# Redesigning a nanobody against elongation factor 1-beta from Methanothrix

The target is elongation factor 1-beta from Methanothrix, possibly a single domain of it.

Target sequence: MGDAAVRMKVMPESTDVDLEKLAEDIRKAVPSFARMHAIEQKPIAFGLKALIVVTIMDDKGGRSPDEIEEAVRKLPGVESVEVEEVGLI

Starting nanobody, with residues numbered sequentially along the chain: QVQLQESGGGLVQAGGSLRLSCAASGTISRIIIMGWYRQAPGKERELVASIYRNGHKNYADSVKGRFTISRDNAKNTVYLQMNSLKPEDTAVYYCAVLALVPSSGGTVELYWGQGTQVTVSS

The predicted pose of the binder on its target:
Amino acid sequence: MGDAAVRMKVMPESTDVDLEKLAEDIRKAVPSFARMHAIEQKPIAFGLKALIVVTIMDDKGGRSPDEIEEAVRKLPGVESVEVEEVGLI
Amino acid sequence: QVQLQESGGGLVQAGGSLRLSCAASGTISRIIIMGWYRQAPGKERELVASIYRNGHKNYADSVKGRFTISRDNAKNTVYLQMNSLKPEDTAVYYCAVLALVPSSGGTVELYWGQGTQVTVSS
């Protein structure tokens, strides 16, 4: 039974975005076919930090990482979501 | 790709003023943050000022009240007005731009200018 790790870089709109609040919103937004593995803050530039989000999903369940990405992109305070890697584990 | 064109550096006496500009060109979906770093010989590169897409500005403590950052969104250009210059402002000033660029899925990238020398004589 194979799982896939989906790693996303979530850029907030500005430094005014409460990253802990956004992280919690992300945890709540992850669709039921996937599970939260980790969220870490990564400094990017200008004092802005991204959230690096890793979720786990069944690689053969007929669902797409795009569904996770879109759920996160709809959240308030999100400038962009980029899927950096999808890896079988 | 994104290219940055800096201008406005030079030699000035203490108490004087300079205005730096930096224009971003290339294939850009949007610019998120523009700003200026500086690096004096033997020192680490440090943030001087930044301006966000929404207009929020941030300044290093050492330049507050003396430097003003602004941007012209139509030209993708950032300006740094440097007043009351001091010898300790002497450094190479680098434009930096954080931009969303088209790629598979879109990518936020950091771009650097080549740097422009600012020298403040006493």

Every structure and every change in binding described here is computed; none has been measured in a lab.

## Round 1: positions 52, 105 and 109

The changes are Y to F at position 52 in CDR2, and G to R at position 105 and E to R at position 109, both in CDR3. In the starting nanobody, Y52 rests against S14 and T15 of the target, G105 comes only marginally near the target's V81, and E109 makes no lasting contact.

The triple variant's affinity probably rises above that of the starting sequence, so all three changes carry forward into the parent sequence.

F52 now sits against the target's E13, S14 and L48, and the backbone of R105 pairs by hydrogen bond with the backbone of the target's V83. Nearby, binder residues H56 and N58 gain hydrogen bonds to T15, while V108 loses its contact with M11. R109 still touches nothing steadily. Losing the tyrosine hydroxyl may suit the contact with L48, but the three changes came together and their shares cannot be separated.

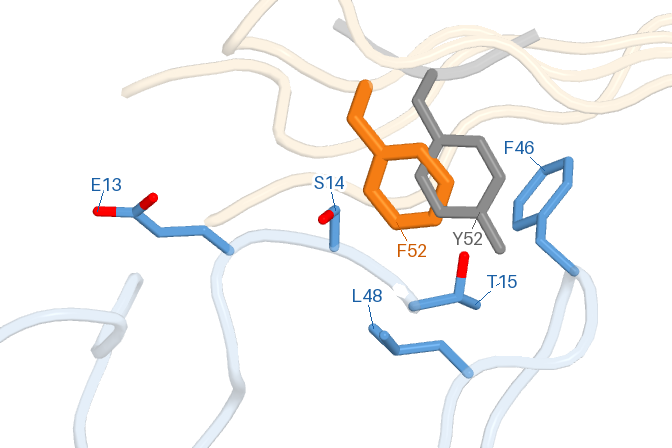
Y to F at position 52 of the binder, old side chain in gray and new one in orange, with target residues E13, S14, T15, F46 and L48 in blue. In every panel, a dashed line is a polar contact in that particular model; the text goes by what most predictions agree on, which may be fewer bonds.

## Round 2: positions 32, 35 and 56

The changes are I to F at position 32 and G to Y at position 35, both in CDR1, and H to N at position 56 in CDR2. In the parent sequence, I32 packs against the target's E79, G35 lies at the edge of contact with F46, and H56 touches S14 and D16 while hydrogen bonding to T15 and D16.

I32F, G35Y and H56N together in the binder are expected to lower affinity for the target sharply. The parent sequence stays as it is.

The model does not settle on a binding pose, so there are no new contacts to read. Two of the changes add aromatic bulk, and crowding is a possible cause, but this round cannot say which change does the harm.

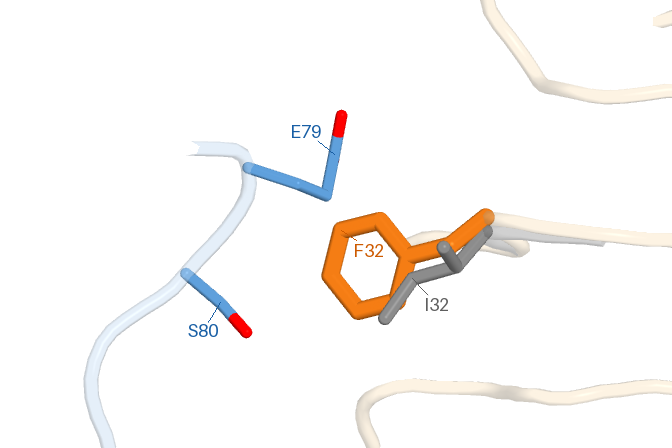
I to F at position 32, laid onto the earlier pose, near target residues E79 and S80.

## Round 3: position 107

The change is T to N at position 107 in CDR3. In the parent sequence, T107 makes only slight contact with the target's E82.

Should the binder carry N107, its affinity for the target is predicted to fall. T107 stays.

N107 meets E82 about as lightly as threonine does. What disappears is the backbone pairing between R105 and the target's V83, two positions away in the binder. The loss of that pairing may account for the drop, rather than anything at E82 itself.

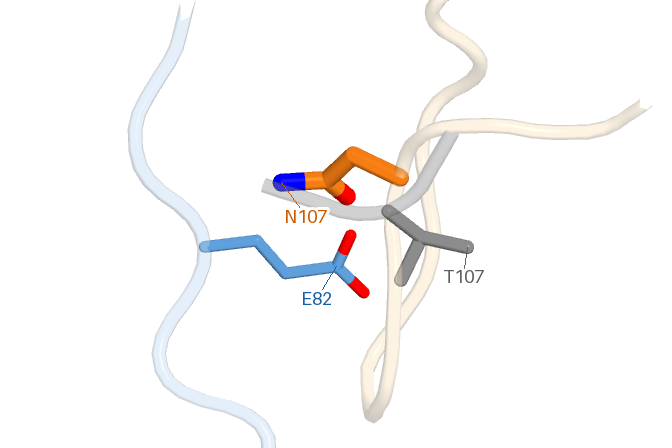
T to N at position 107, with target residue E82.

## Round 4: position 106

The change is G to N at position 106 in CDR3. G106 has no side chain to offer and only skims the target's V81 and E82.

Following G106N, this binder is predicted to bind the target about as strongly as before. With no gain, the parent sequence keeps glycine.

The asparagine side chain hydrogen bonds to the target's E69 and to the backbone of V81, but the backbone pairing of R105 with V83 is lost. The new polar contacts may simply offset the missing pairing.

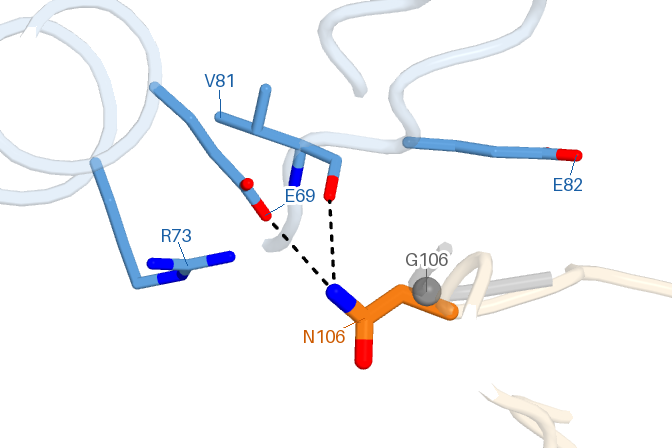
G to N at position 106, with target residues E69, R73, V81 and E82.

## Round 5: positions 30, 32 and 50

The changes are R to S at position 30 and I to N at position 32, both in CDR1, and S to N at position 50 in CDR2. R30 forms a salt bridge with the target's E79 and hydrogen bonds to that residue's backbone. I32 packs against E79 too, while S50 lies against F46.

The affinity of the R30S, I32N and S50N variant probably sinks far below that of the parent sequence, which is kept.

No dependable pose emerges. Serine has no charge with which to replace arginine's salt bridge, a likely contributor, although the other two changes may matter as much.

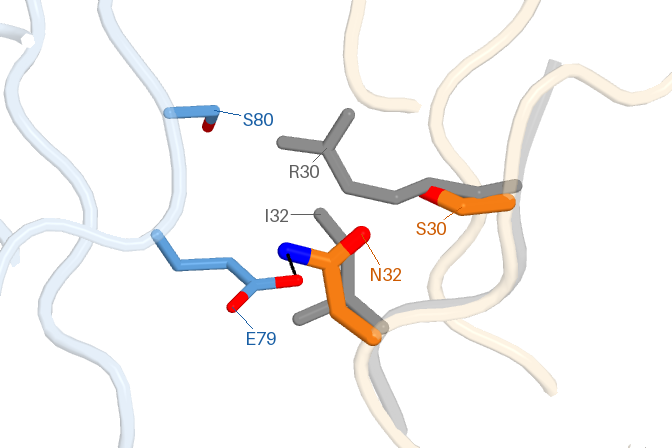
R to S at position 30 and I to N at position 32, with target residues E79 and S80.

## Round 6: position 35

The change is G to L at position 35 in CDR1. G35 makes no more than passing contact with the target's F46.

G35L in the binder is expected to lower affinity for the target by a large margin. Glycine is retained.

The predicted complex loses its definition, and no contacts can be assigned to L35. Because this is a lone change, the loss belongs to it. Leucine is much larger than glycine, so there may be no room for a side chain here.

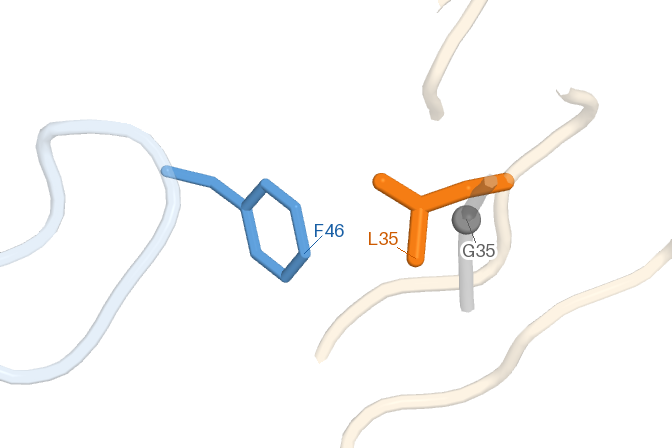
G to L at position 35, with target residue F46.

## Round 7: position 30

The change is R to K at position 30 in CDR1. In the parent sequence, R30 holds the target's E79 in two ways: a salt bridge and a hydrogen bond to its backbone.

Should the binder carry K30, its affinity for the target is predicted to fall. R30 stays.

Lysine keeps the salt bridge with E79 but not the hydrogen bond to the backbone. Positive charge alone therefore seems insufficient; arginine's capacity for several hydrogen bonds at once probably matters.

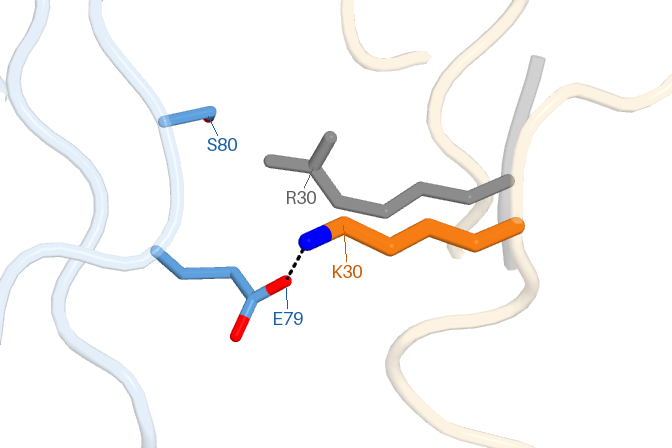
R to K at position 30, with target residues E79 and S80.

## Round 8: position 56

The change is H to L at position 56 in CDR2. H56 packs on the target's S14 and D16 and hydrogen bonds to T15 and D16.

Following H56L, this binder is predicted to bind the target more strongly. L56 enters the parent sequence.

The contacts do not explain this. L56 touches only D16, the hydrogen bonds of H56 are gone, F52 loses E13, and the backbone pairing of R105 with V83 also drops out.

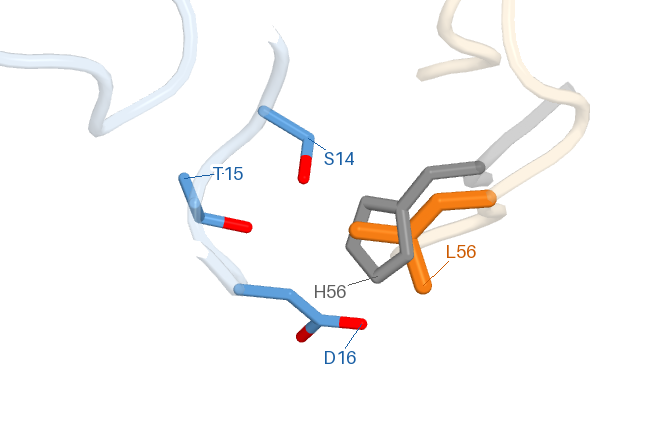
H to L at position 56, with target residues S14, T15 and D16.

## Round 9: positions 32, 58 and 108

The changes are I to G at position 32 in CDR1, N to D at position 58 in CDR2, and V to I at position 108 in CDR3. I32 packs against the target's E79, N58 hydrogen bonds to T15, and V108 sits on M11.

The affinity of the I32G, N58D and V108I variant probably sinks far below that of the parent sequence, which is unchanged.

G32 and D58 make no steady contact. I108 keeps M11 and adds S80, while T107 loses a hydrogen bond to E82. The lost contacts at positions 32 and 58 probably outweigh the small gain at 108, though their separate costs are unknown.

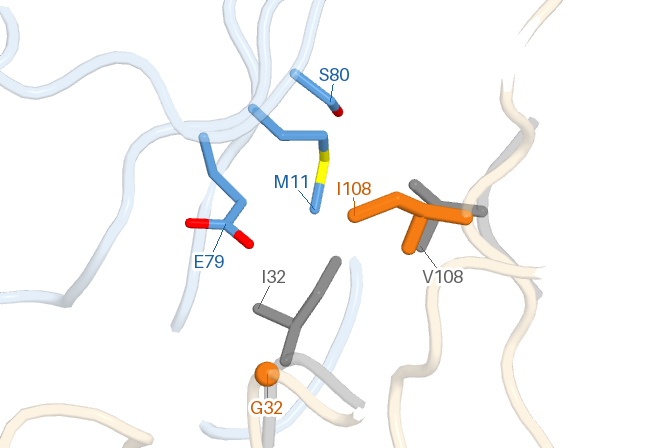
I to G at position 32 and V to I at position 108, with target residues M11, E79 and S80.

## Round 10: position 96

The change is A to R at position 96, at the start of CDR3. A96 packs on the target's F46.

A96R in the binder is expected to raise affinity for the target. R96 joins the parent sequence.

R96 still rests on F46. Elsewhere, L56 regains S14, R105 recovers its backbone pairing with V83, and the backbone of V108 hydrogen bonds to E82. Against that, I33 gives up L48, and L98 gives up I44 and F46. The restored contacts along the target's V83 strand may help explain the gain, but the trade is mixed.

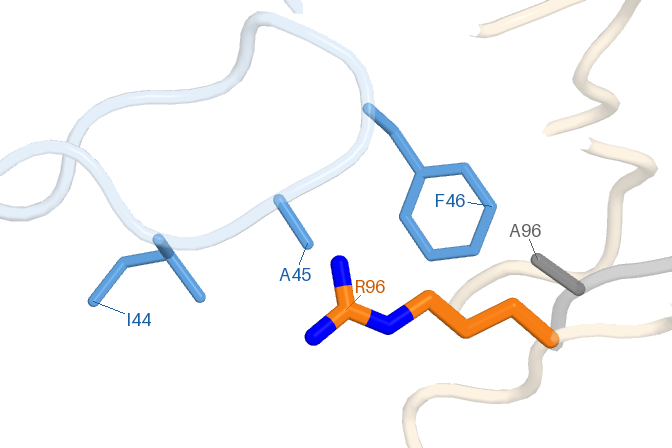
A to R at position 96, with target residues I44, A45 and F46.

## Round 11: position 107

The change is T to N at position 107 again, now in the newer parent sequence, where T107 packs properly on the target's E82.

Should the binder carry N107, its affinity for the target is predicted to fall steeply. Threonine remains.

N107 has only a faint contact with E82. The R105 pairing with V83 and the V108 backbone hydrogen bond to E82 both vanish, while I33 regains L48. As in round 3, the R105 pairing is lost along with T107, which suggests that threonine helps this stretch of CDR3 stay in place.

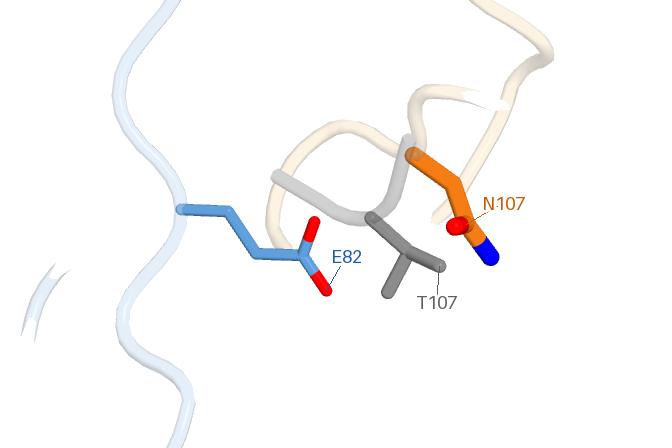
T to N at position 107 in the later parent sequence, with target residue E82.

## Round 12: positions 30, 52 and 98

The changes are R to Y at position 30 in CDR1, F to L at position 52 in CDR2, and L to Q at position 98 in CDR3. R30 holds E79 of the target by salt bridge and backbone hydrogen bond, F52 packs on S14 and L48, and L98 packs on M11.

Following R30Y, F52L and L98Q, this binder is predicted to bind the target far more weakly. The parent sequence stands.

No pose is firm enough to interpret. Tyrosine cannot form arginine's salt bridge, and glutamine is a polar substitute beside M11; either could contribute, and the round does not separate them.

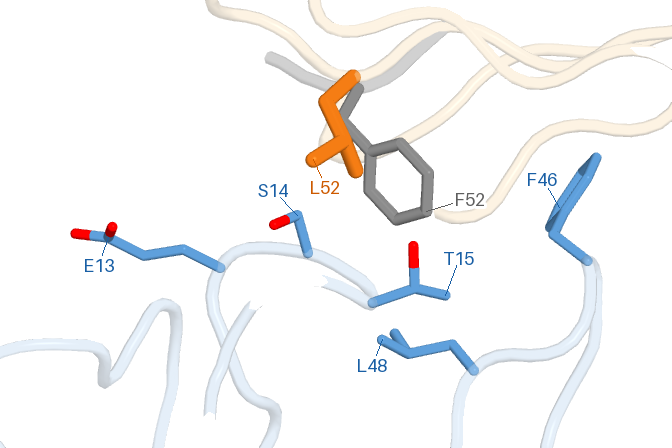
F to L at position 52, laid onto the earlier pose, with target residues E13, S14, T15, F46 and L48.

## Round 13: positions 35, 58 and 107

The changes are G to P at position 35 in CDR1, N to S at position 58 in CDR2, and T to I at position 107 in CDR3. G35 grazes the target's F46, N58 hydrogen bonds to T15, and T107 packs on E82.

The affinity of the G35P, N58S and T107I variant probably sinks far below that of the parent sequence, which is kept.

The binding pose is lost. Round 6 makes G35P a plausible culprit, since leucine at that position is damaging by itself, but the other two changes are not cleared.

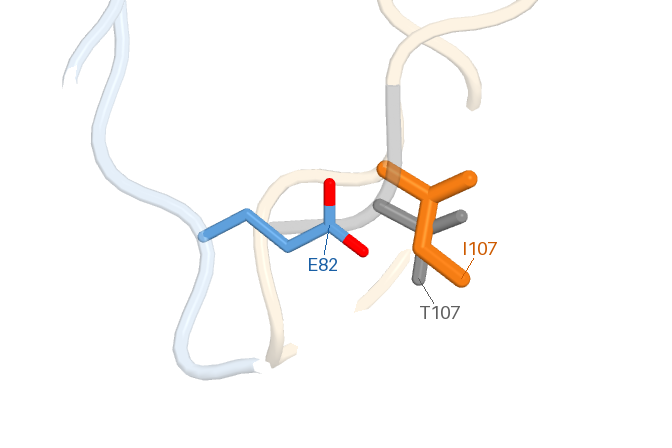
T to I at position 107, with target residue E82.

## Round 14: position 100

The change is L to V at position 100 in CDR3. L100 has no lasting contact with the target.

L100V in the binder is expected to lower affinity for the target. Leucine stays.

V100 just reaches S80. I33 regains L48, L98 regains I44, and the R105 side chain hydrogen bonds to the backbone of E84, but L56 loses S14 and N58 loses its hydrogen bond to T15. The contacts do not clearly account for the result; L100 may matter more to the loop's shape than to the target.

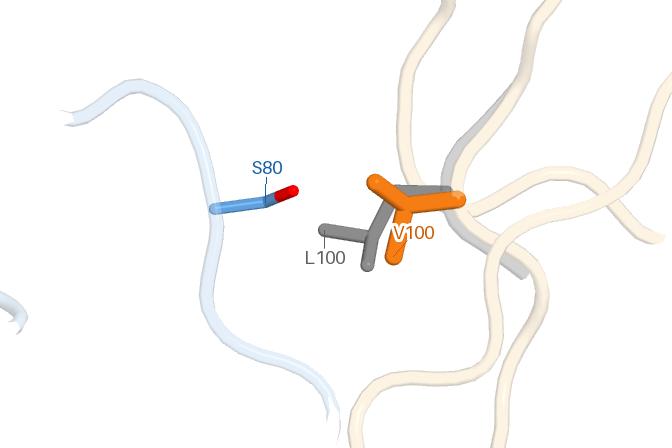
L to V at position 100, with target residue S80.

## Round 15: position 106

The change is G to N at position 106, repeated in the newer parent sequence. G106 still only brushes the target's V81 and E82.

Should the binder carry N106, its affinity for the target is predicted to fall. Glycine is kept.

N106 hydrogen bonds to E69, and the R105 side chain reaches the backbone of E84. In exchange, the backbone pairing of R105 with V83 and the V108 backbone hydrogen bond to E82 are lost. Here the new polar contacts probably do not repay the lost backbone ones.

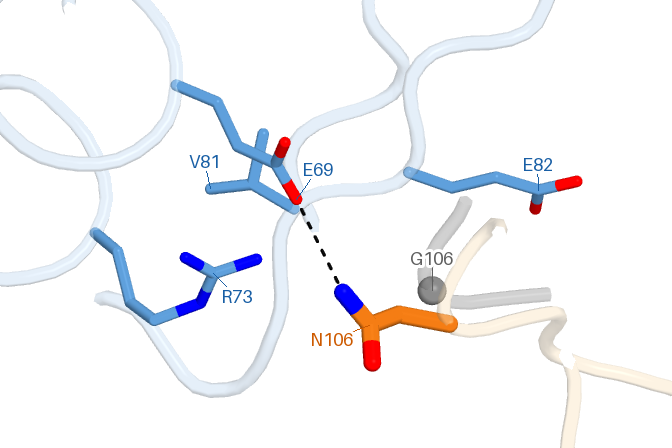
G to N at position 106 in the later parent sequence, with target residues E69, R73, V81 and E82.

## Round 16: positions 56, 96 and 105

The changes are L to D at position 56 in CDR2, and R to N at position 96 and R to P at position 105, both in CDR3. L56 packs on the target's S14 and D16, R96 on F46, and R105 on V83, with which it also shares a backbone pairing.

Following L56D, R96N and R105P, this binder is predicted to bind the target far more weakly. None of the three is adopted.

No reliable pose remains. D56 would put a negative charge near the target's D16, and proline is poorly suited to backbone pairing, so both are suspects, without proof of either.

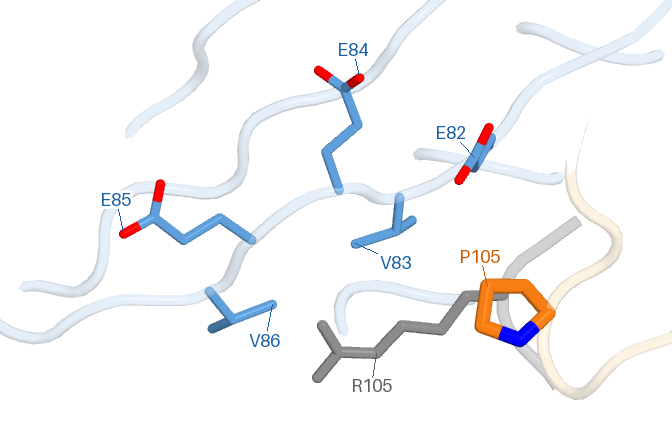
R to P at position 105, with target residues E82, V83, E84, E85 and V86.

## Round 17: positions 50, 56 and 58

The changes, all in CDR2, are S to Y at position 50, L to F at position 56 and N to S at position 58. S50 packs on the target's F46, L56 on S14 and D16, and N58 hydrogen bonds to T15.

The affinity of the S50Y, L56F and N58S variant probably sinks far below that of the parent sequence, which is retained.

The model finds no convincing arrangement. Tyrosine is far bulkier than serine and may crowd F46, but the combination hides which change costs most.

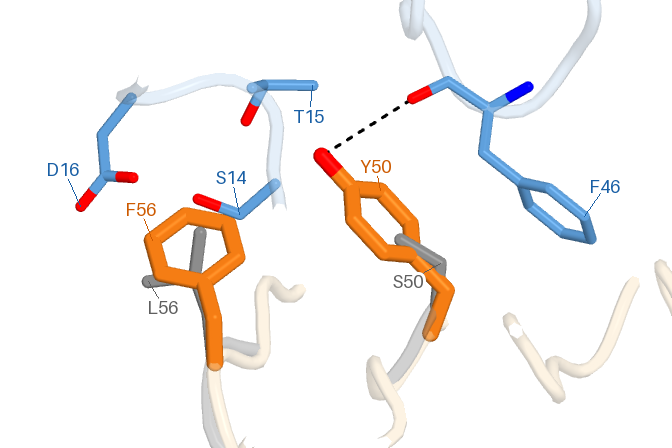
S to Y at position 50 and L to F at position 56, with target residues S14, T15, D16 and F46.

## Round 18: positions 33, 56 and 58

The changes are I to F at position 33 in CDR1, and L to T at position 56 and N to Y at position 58 in CDR2. I33 packs on the target's F46, L56 on S14 and D16, and N58 hydrogen bonds to T15.

I33F, L56T and N58Y together in the binder are expected to lower affinity for the target severely. The parent sequence is unchanged.

Again no pose holds. Two larger aromatic side chains enter an interface that is already packed, which may be the problem, but no single change can be blamed.

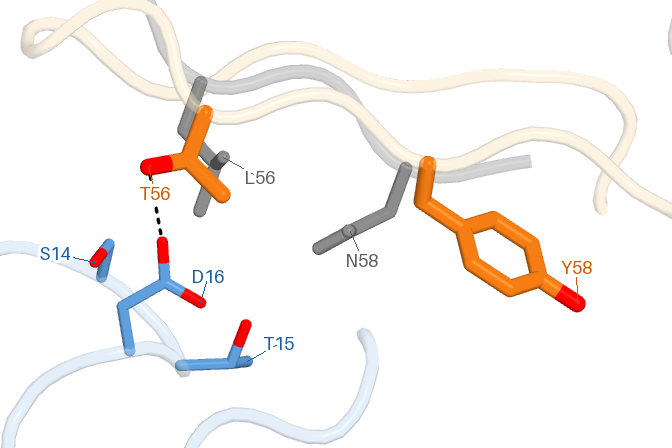
L to T at position 56 and N to Y at position 58, with target residues S14, T15 and D16.

## Round 19: position 35

The change is G to W at position 35 in CDR1. G35 makes only glancing contact with the target's F46.

Should the binder carry W35, its affinity for the target is predicted to fall drastically. Glycine stays.

The pose breaks down, as it does with leucine. Size is the likely reason, tryptophan being the largest side chain of all.

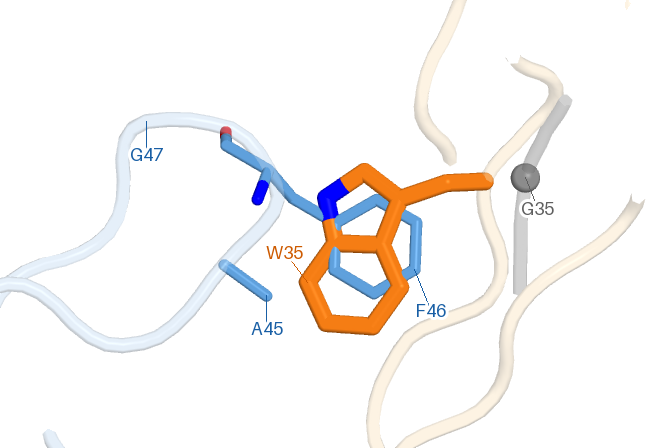
G to W at position 35, laid onto the earlier pose, with target residues A45, F46 and G47.

## The best design

The best design is the parent sequence left by round 10. It carries Y52F, H56L, A96R, G105R and E109R, and its predicted affinity is far above that of the starting nanobody.

Final sequence: QVQLQESGGGLVQAGGSLRLSCAASGTISRIIIMGWYRQAPGKERELVASIFRNGLKNYADSVKGRFTISRDNAKNTVYLQMNSLKPEDTAVYYCRVLALVPSSRGTVRLYWGQGTQVTVSS

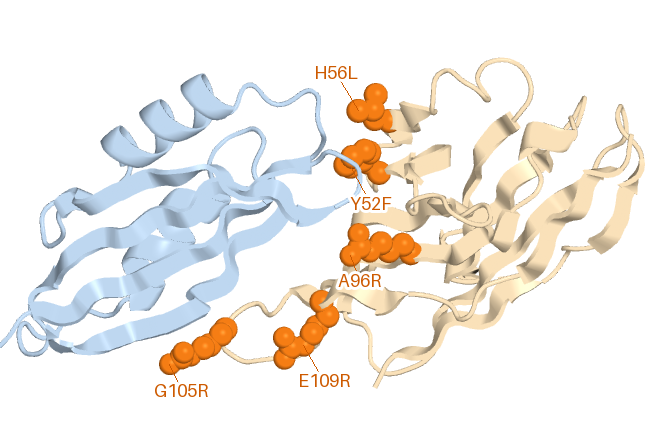
The whole final complex, target in pale blue and binder in pale orange, with the side chains that differ from the start shown as orange spheres.

## What this target wants from a binder

The predictions favor a binder that serves three parts of the target: the acidic strand from E79 to V86, the hydrophobic patch around F46, and the S14 to D16 loop.

At E79, they favor arginine at position 30. Lysine alone costs affinity even with its salt bridge intact, and serine and tyrosine appear only in failed combinations. R53 also forms a salt bridge with E79 in the final model, though it is never varied. I32 packs on the same glutamate, and every combination that replaces it fares far worse, but it is never tested alone.

Along the strand, the backbone pairing of R105 with V83 is worth protecting, although it is not decisive, since H56L gains without it. T107 should stay: asparagine hurts in both single tests. G106 is best left as glycine, because asparagine gives no benefit at first and a loss later. L100 also merits keeping, despite its lack of direct contact.

Around F46, position 35 calls for glycine. Leucine and tryptophan each ruin the prediction alone, and tyrosine and proline appear in combinations that fail too. Arginine works better than alanine at position 96. S50 and I33 also touch F46, and their replacements appear only in failed combinations, so caution there is sensible but unproven. Y37 and L47 touch F46 as well but are untested.

Facing the S14 to D16 loop, leucine at position 56 beats histidine. Asparagine, aspartate, phenylalanine and threonine there all appear in failing groups, so their own effects are unknown. F52 belongs to a successful trio, and N58 offers a hydrogen bond to T15 that no tested combination improves on.

Above all, the predictions advise against adding bulk at position 35, giving up arginine at position 30, or trading the CDR3 backbone contacts for new polar side chains.